# Mutating a nanobody against YobA

The starting design is a 121-residue nanobody modelled against YobA, a protein from Burkholderiaceae. Its CDR3 runs alongside a target strand, while CDR1 and CDR2 meet a neighbouring loop. Every structure and binding outcome here is a computer prediction, not a measurement.

Target: MLCAAALFVAQSAGAHVFPSQREPAAGSTVSAPAQVTITFDGPLEPAFSTLTVTDAAGKPVSAGNASIDAQQPDVISAPLRALAAGHYTVHWVAVASDGHRTHGDYSFDVK

Starting design: QVQLVESGGGLVQAGGSLRLSCAASGFTVEVWRMEWYRQAPGKEREGLAYIGRGGHGTRYADSVKGRFTISRDNAKNTVYLQMNSLKPEDTAVYYCNVVMADEDDYELEYWGQGTQVTVSA

This is the structural model for those sequences.
Amino acid sequence: MLCAAALFVAQSAGAHVFPSQREPAAGSTVSAPAQVTITFDGPLEPAFSTLTVTDAAGKPVSAGNASIDAQQPDVISAPLRALAAGHYTVHWVAVASDGHRTHGDYSFDVK
Amino acid sequence: QVQLVESGGGLVQAGGSLRLSCAASGFTVEVWRMEWYRQAPGKEREGLAYIGRGGHGTRYADSVKGRFTISRDNAKNTVYLQMNSLKPEDTAVYYCNVVMADEDDYELEYWGQGTQVTVSA
């Protein structure tokens, strides 16, 4: 049986990746989180995938750069400054390991 | 125009089975992530399963793993949820949705109107 040499054509066909879990959840009202985390339905390319958060005025509120742990390539997180009560928007760009790009945004509220 | 129409809900006794259908128009189900959710009265909407484009496979919530199977018929542009070993706690409105990207790679979601499943003891 061919194993390694039989990489299937379907496996070589890339696909867009999309969030499968968001913390905080989209549309939620939470106590001020220390970070935002998104789990995707496939592995991300760290060099081209980004995650930023802005307040209601559009001002960035990150405390550092977003990061992807090499042992969890489908998870991206960004640390946040101490957040006041208000409305926040998460902006994400996900590049799949085969180069397919998706992006989107969502919001949460801090009480 | 994207449209999702769920069908196949109804009344079934505990231990029984149902197959839900999600007929899609305005897009090709093969290309995008398709999902099933449910919402019981007084509870938050719960994600149950998704099926990705070919290489991404399927995923299930722990509450339904082993009992429910998501599948897709590309020729009919339809997604299914096969529900076996049904329990009264599976009583809910069941929704399908699609997660897609537009021409600028922006994430979009579309939802069906839902179909009621009622499981009697």

Residues are numbered sequentially along each chain, without an antibody numbering scheme. The binder's W32, R33, V99, A101 and E107 gather around the target's F18. R33 also forms a salt bridge with the target's D41, and E107 with its R22. Binder residues 104, 105 and 107 make backbone hydrogen bonds with the target's H103.

Each variant is built from, and compared with, the working design: the best so far. Mutations are always in the binder.

## Y106->N

Y106->N, in CDR3, ranks far lower. The tyrosine lies against the target's H103 and G104 and hydrogen-bonds to its D105. With asparagine, no reliable binding arrangement emerges, perhaps because a short polar side chain cannot cover that stretch of strand.

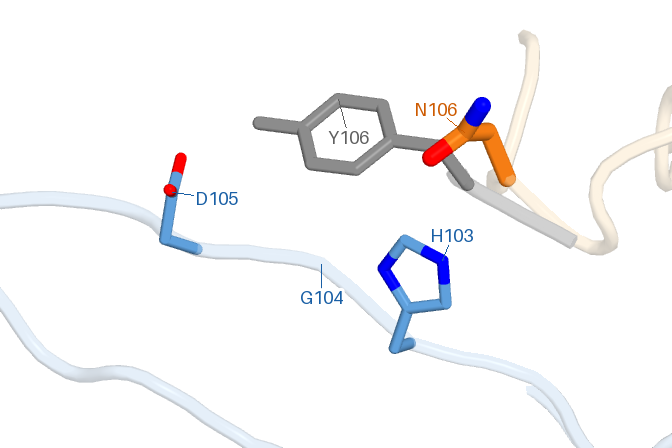
Y106->N beside the target's H103, G104 and D105, with the old side chain in gray, the new in orange and target residues in blue. Throughout, dashed lines are the polar contacts of just the one model drawn; the text counts only contacts that most of the models share.

## G55->P

G55->P, in CDR2, leaves the ranking about level. Neither residue keeps steady contact with the target. The binder's R53 loses its hydrogen bond to the target's G14 backbone, suggesting that this bond matters little. G55 stays.

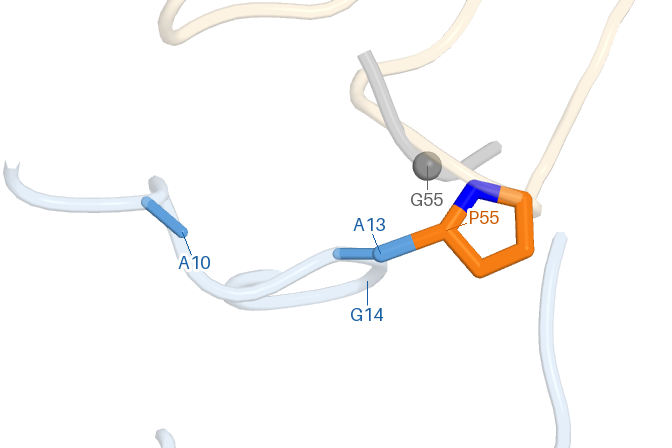
G55->P with the target's A10, A13 and G14.

## D105->N and Y106->D

Together, D105->N and Y106->D have a strongly negative predicted effect. The binder's D105 rests against the target's R101 and pairs backbones with H103, but the variant cannot be placed with confidence. Putting a short acid near the target's own D105 may be costly, although either mutation could be responsible.

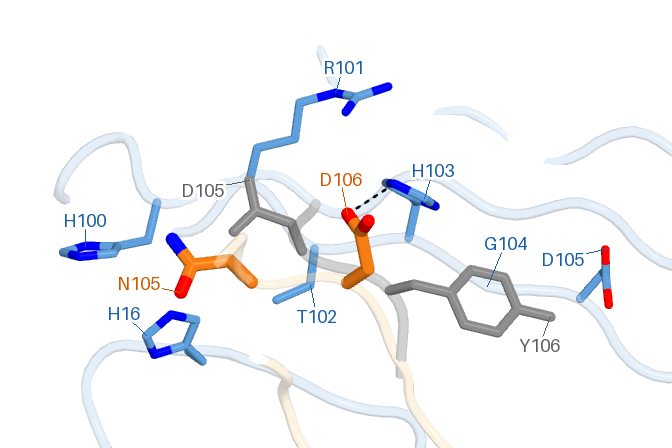
D105->N and Y106->D along target residues H100 to D105.

## Y50->R

Y50->R, in CDR2, ranks higher and becomes the working design. Tyrosine sits against the target's S20 and D41, whereas arginine only grazes them, and the binder's R33 loses contact with the target's F18. These contacts do not explain the gain. A positive charge near D41 might help, but no new salt bridge appears.

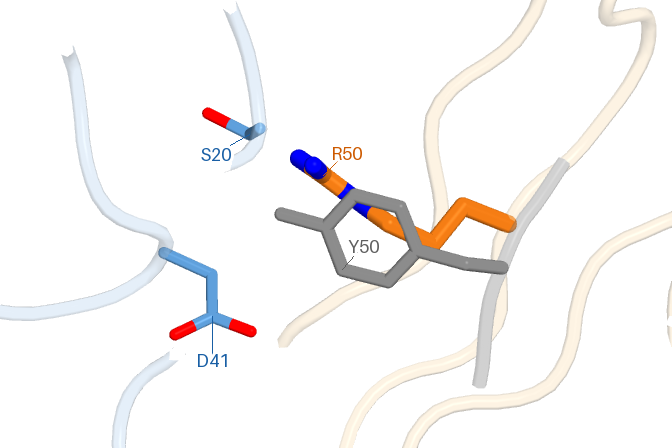
Y50->R near the target's S20 and D41.

## R50->N and D105->Q

The pairing of R50->N with D105->Q ranks much lower, and its position on the target is uncertain. It removes both the positive charge near the target's D41 and the negative charge beside its R101. Their separate effects are unknown.

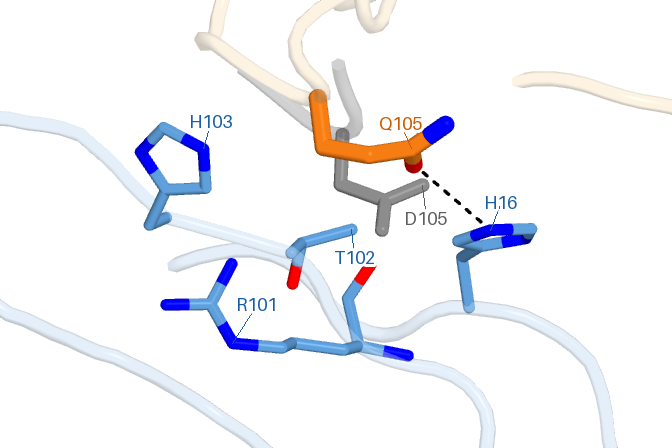
D105->Q with the target's H16, R101, T102 and H103.

## Y106->W and L108->V

With Y106->W and L108->V, the predicted effect is neutral, so neither is kept. Tryptophan still covers the target's H103 and G104 but lacks the hydrogen bond to its D105, which therefore looks dispensable. CDR3 position 108 has no lasting target contact with either side chain.

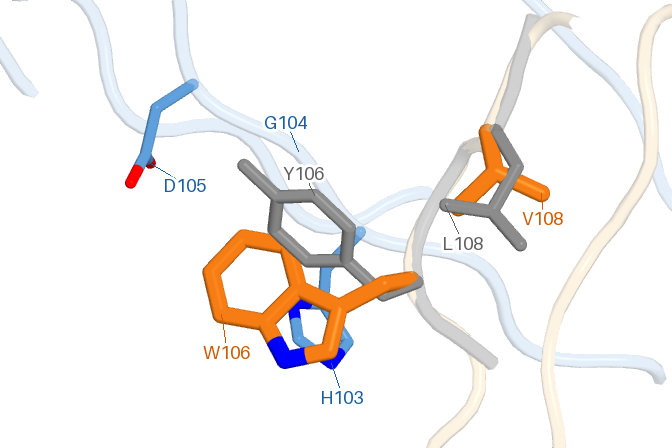
Y106->W and L108->V with the target's H103, G104 and D105.

## G54->L and Y106->Q

G54->L with Y106->Q ranks about the same, leaving the working design unchanged. In CDR2, leucine gives up glycine's faint contact with the target's A13. Glutamine retains only the contact with the target's H103. Since it is essentially a longer asparagine, reach may matter more here than aromaticity.

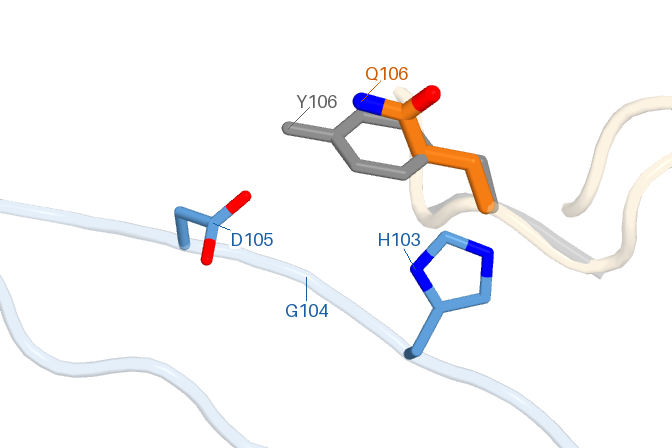
Y106->Q beside the target's H103, G104 and D105.

## D104->G and Y106->N

Combining D104->G with Y106->N has a large negative predicted effect. The binder's D104 makes a backbone hydrogen bond to the target's H103, but this variant finds no dependable fit. Y106->N already does that alone, so we learn only that glycine does not rescue it.

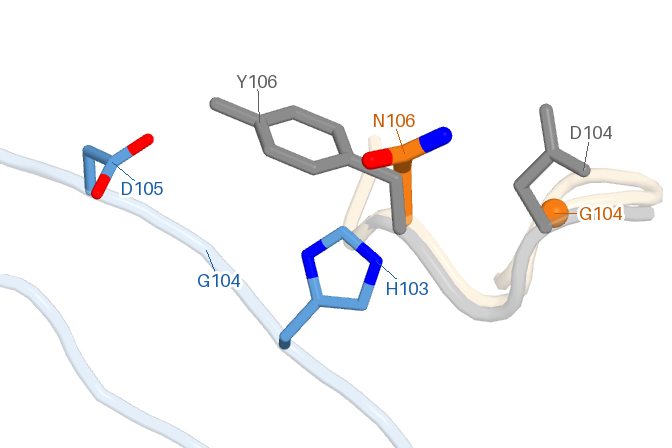
D104->G and Y106->N with the target's H103, G104 and D105.

## V99->Y and D105->Y

The variant carrying V99->Y and D105->Y ranks far lower and has no convincing placement. Valine touches the target's F18, and aspartate lies beside its R101. A bulky ring could plausibly crowd either of these CDR3 positions.

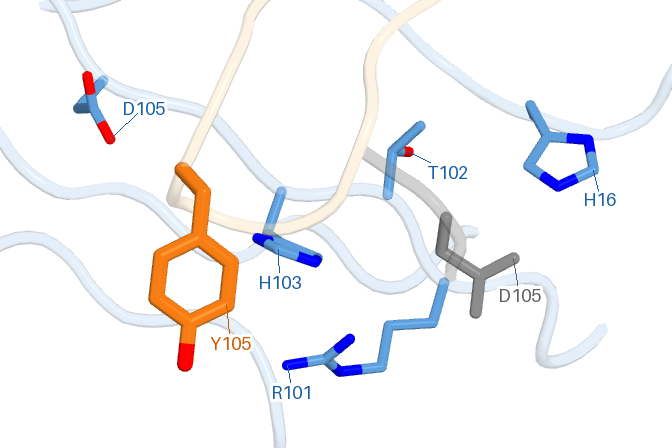
D105->Y near the target's H16, R101 and H103, with the variant laid onto the earlier design's pose.

## R53->L and Y106->S

For R53->L with Y106->S, the predicted effect is sharply negative, and the complex is poorly defined. The original arginine, in CDR2, leans on the target's A15. Serine fits the pattern of short polar residues faring poorly at binder position 106, though leucine may contribute.

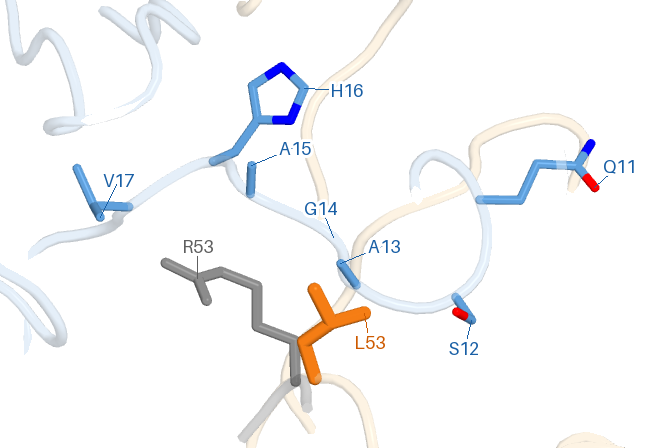
R53->L beside target residues Q11 to V17, with the variant laid onto the earlier design's pose.

## V99->T and D105->G

V99->T with D105->G ranks higher, and both join R50 in the working design. Threonine, similar in shape to valine, keeps touching the target's F18, and the binder's R33 regains its contact with that ring. Glycine loses the contact with the target's R101 but preserves backbone pairing with H103. That pairing seems to matter more than the acidic side chain, although neither mutation can be credited alone.

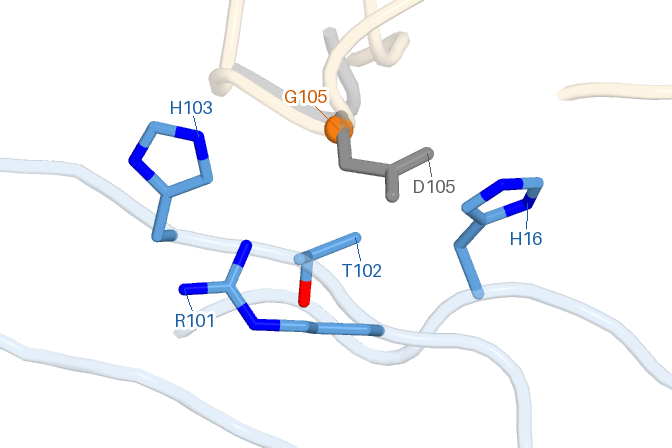
D105->G with the target's H16, R101, T102 and H103.

## M100->W

M100->W, in CDR3, ranks much lower. Both side chains merely brush the target's F18, so the contacts offer no explanation. The large ring might disturb the loop's own shape.

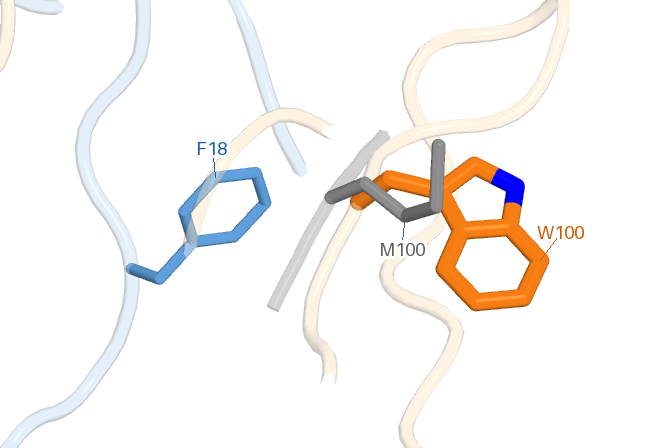
M100->W near the target's F18.

## R50->Y and Y106->F

Making R50->Y alongside Y106->F has a strongly negative predicted effect. Arginine, which now rests against the target's D41, gives way to a tyrosine touching both S20 and D41. Phenylalanine still covers the target's H103 and G104 but cannot hydrogen-bond to its D105. The binder shifts, and its R53 leaves the target's A15. Undoing the earlier gain at position 50 may explain part of the drop.

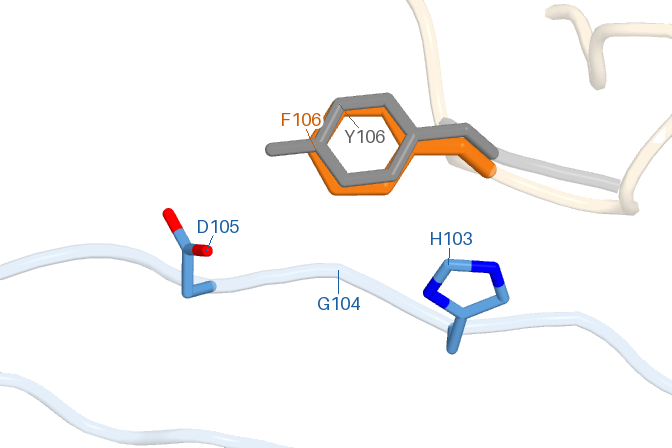
Y106->F with the target's H103, G104 and D105, and the old binder laid onto the new pose.

## Y106->F and E107->D

Y106->F plus E107->D ranks far lower, with no trustworthy docking position. The binder's E107 touches the target's F18 and W92, forms the R22 salt bridge and pairs backbones with H103. Aspartate keeps the charge but may be too short for this pocket. Phenylalanine is also suspect, since both variants containing it fare badly.

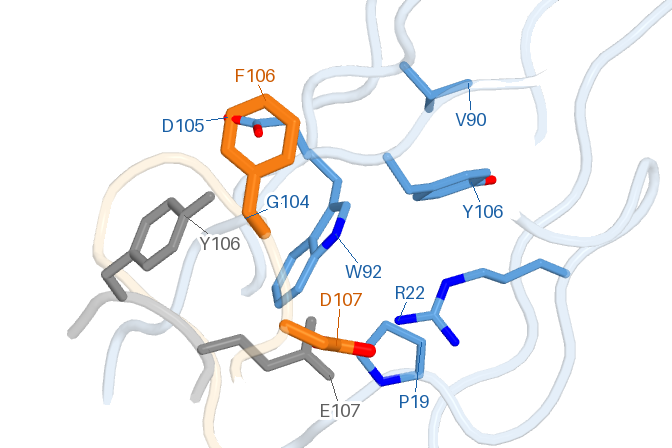
Y106->F and E107->D near the target's P19, R22, W92 and G104, with the variant laid onto the earlier design's pose.

## Y106->L and E107->M

The ranking holds roughly steady with Y106->L and E107->M, and neither is adopted. Leucine touches the target's H103 and makes a backbone hydrogen bond to it. Methionine loses the salt bridge but keeps the backbone pairing and the contacts with the target's F18 and W92, adding P19. The binder's R33 slips off F18. Side-chain length and nonpolar contact may compensate for the missing charge.

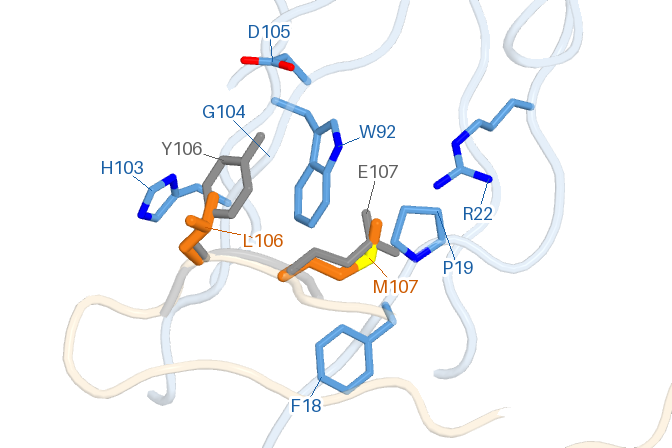
Y106->L and E107->M with the target's F18, P19, R22, W92 and H103.

## R53->G and Y106->L

The predicted effect of R53->G with Y106->L is positive, and both are kept. Arginine lies against the target's G14 and A15, while glycine just skims G14. Leucine holds on to the target's H103, giving up G104 and the hydrogen bond to its D105. The lost contacts do not account for the improvement, and neither mutation is tested alone.

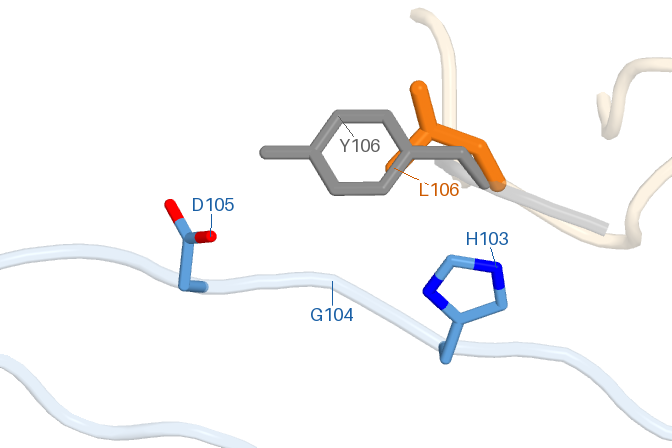
Y106->L beside the target's H103, G104 and D105.

## The final design

That last variant is the best overall. It carries Y50->R, R53->G, V99->T, D105->G and Y106->L, ranks far higher than the start and has a confidently predicted interface.

Final design: QVQLVESGGGLVQAGGSLRLSCAASGFTVEVWRMEWYRQAPGKEREGLARIGGGGHGTRYADSVKGRFTISRDNAKNTVYLQMNSLKPEDTAVYYCNVTMADEDGLELEYWGQGTQVTVSA

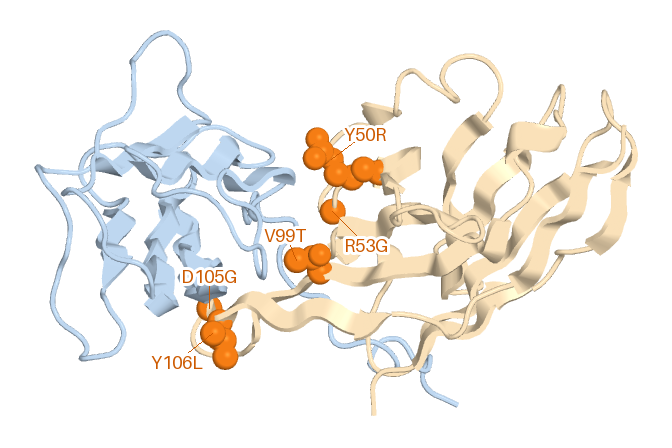
The final complex, with the target in pale blue, the binder in pale orange and side chains that differ from the start as orange spheres.

## What YobA wants from a binder

The predictions favor a binder that surrounds the target's F18 and pairs with its strand at H103. In the final design, the binder's W32, R33, T99, A101 and E107 enclose F18, and R33 also bonds to the target's F18 and P19 backbone and to D41. W32, R33 and A101 are never varied, so their importance is inferred from structure alone.

Along the strand, the predictions favor preserving the backbone bonds from binder positions 104, 105 and 107. Glycine at 105 does well alongside a compact threonine at 99. Position 106 appears to need enough side chain to lie against the target's H103: tyrosine, tryptophan, glutamine and leucine all serve. Position 107 suits a long side chain, glutamate or methionine, reaching the target's F18 and W92. In CDR2, arginine is preferred to tyrosine at 50, and 53 can do without a side chain.

The clearest things to avoid are asparagine at 106 and tryptophan at 100, each strongly disfavored on its own. Evidence from paired mutations also cautions against serine, aspartate or phenylalanine at 106, aspartate at 107, tyrosine at 99, and asparagine, glutamine or tyrosine at 105.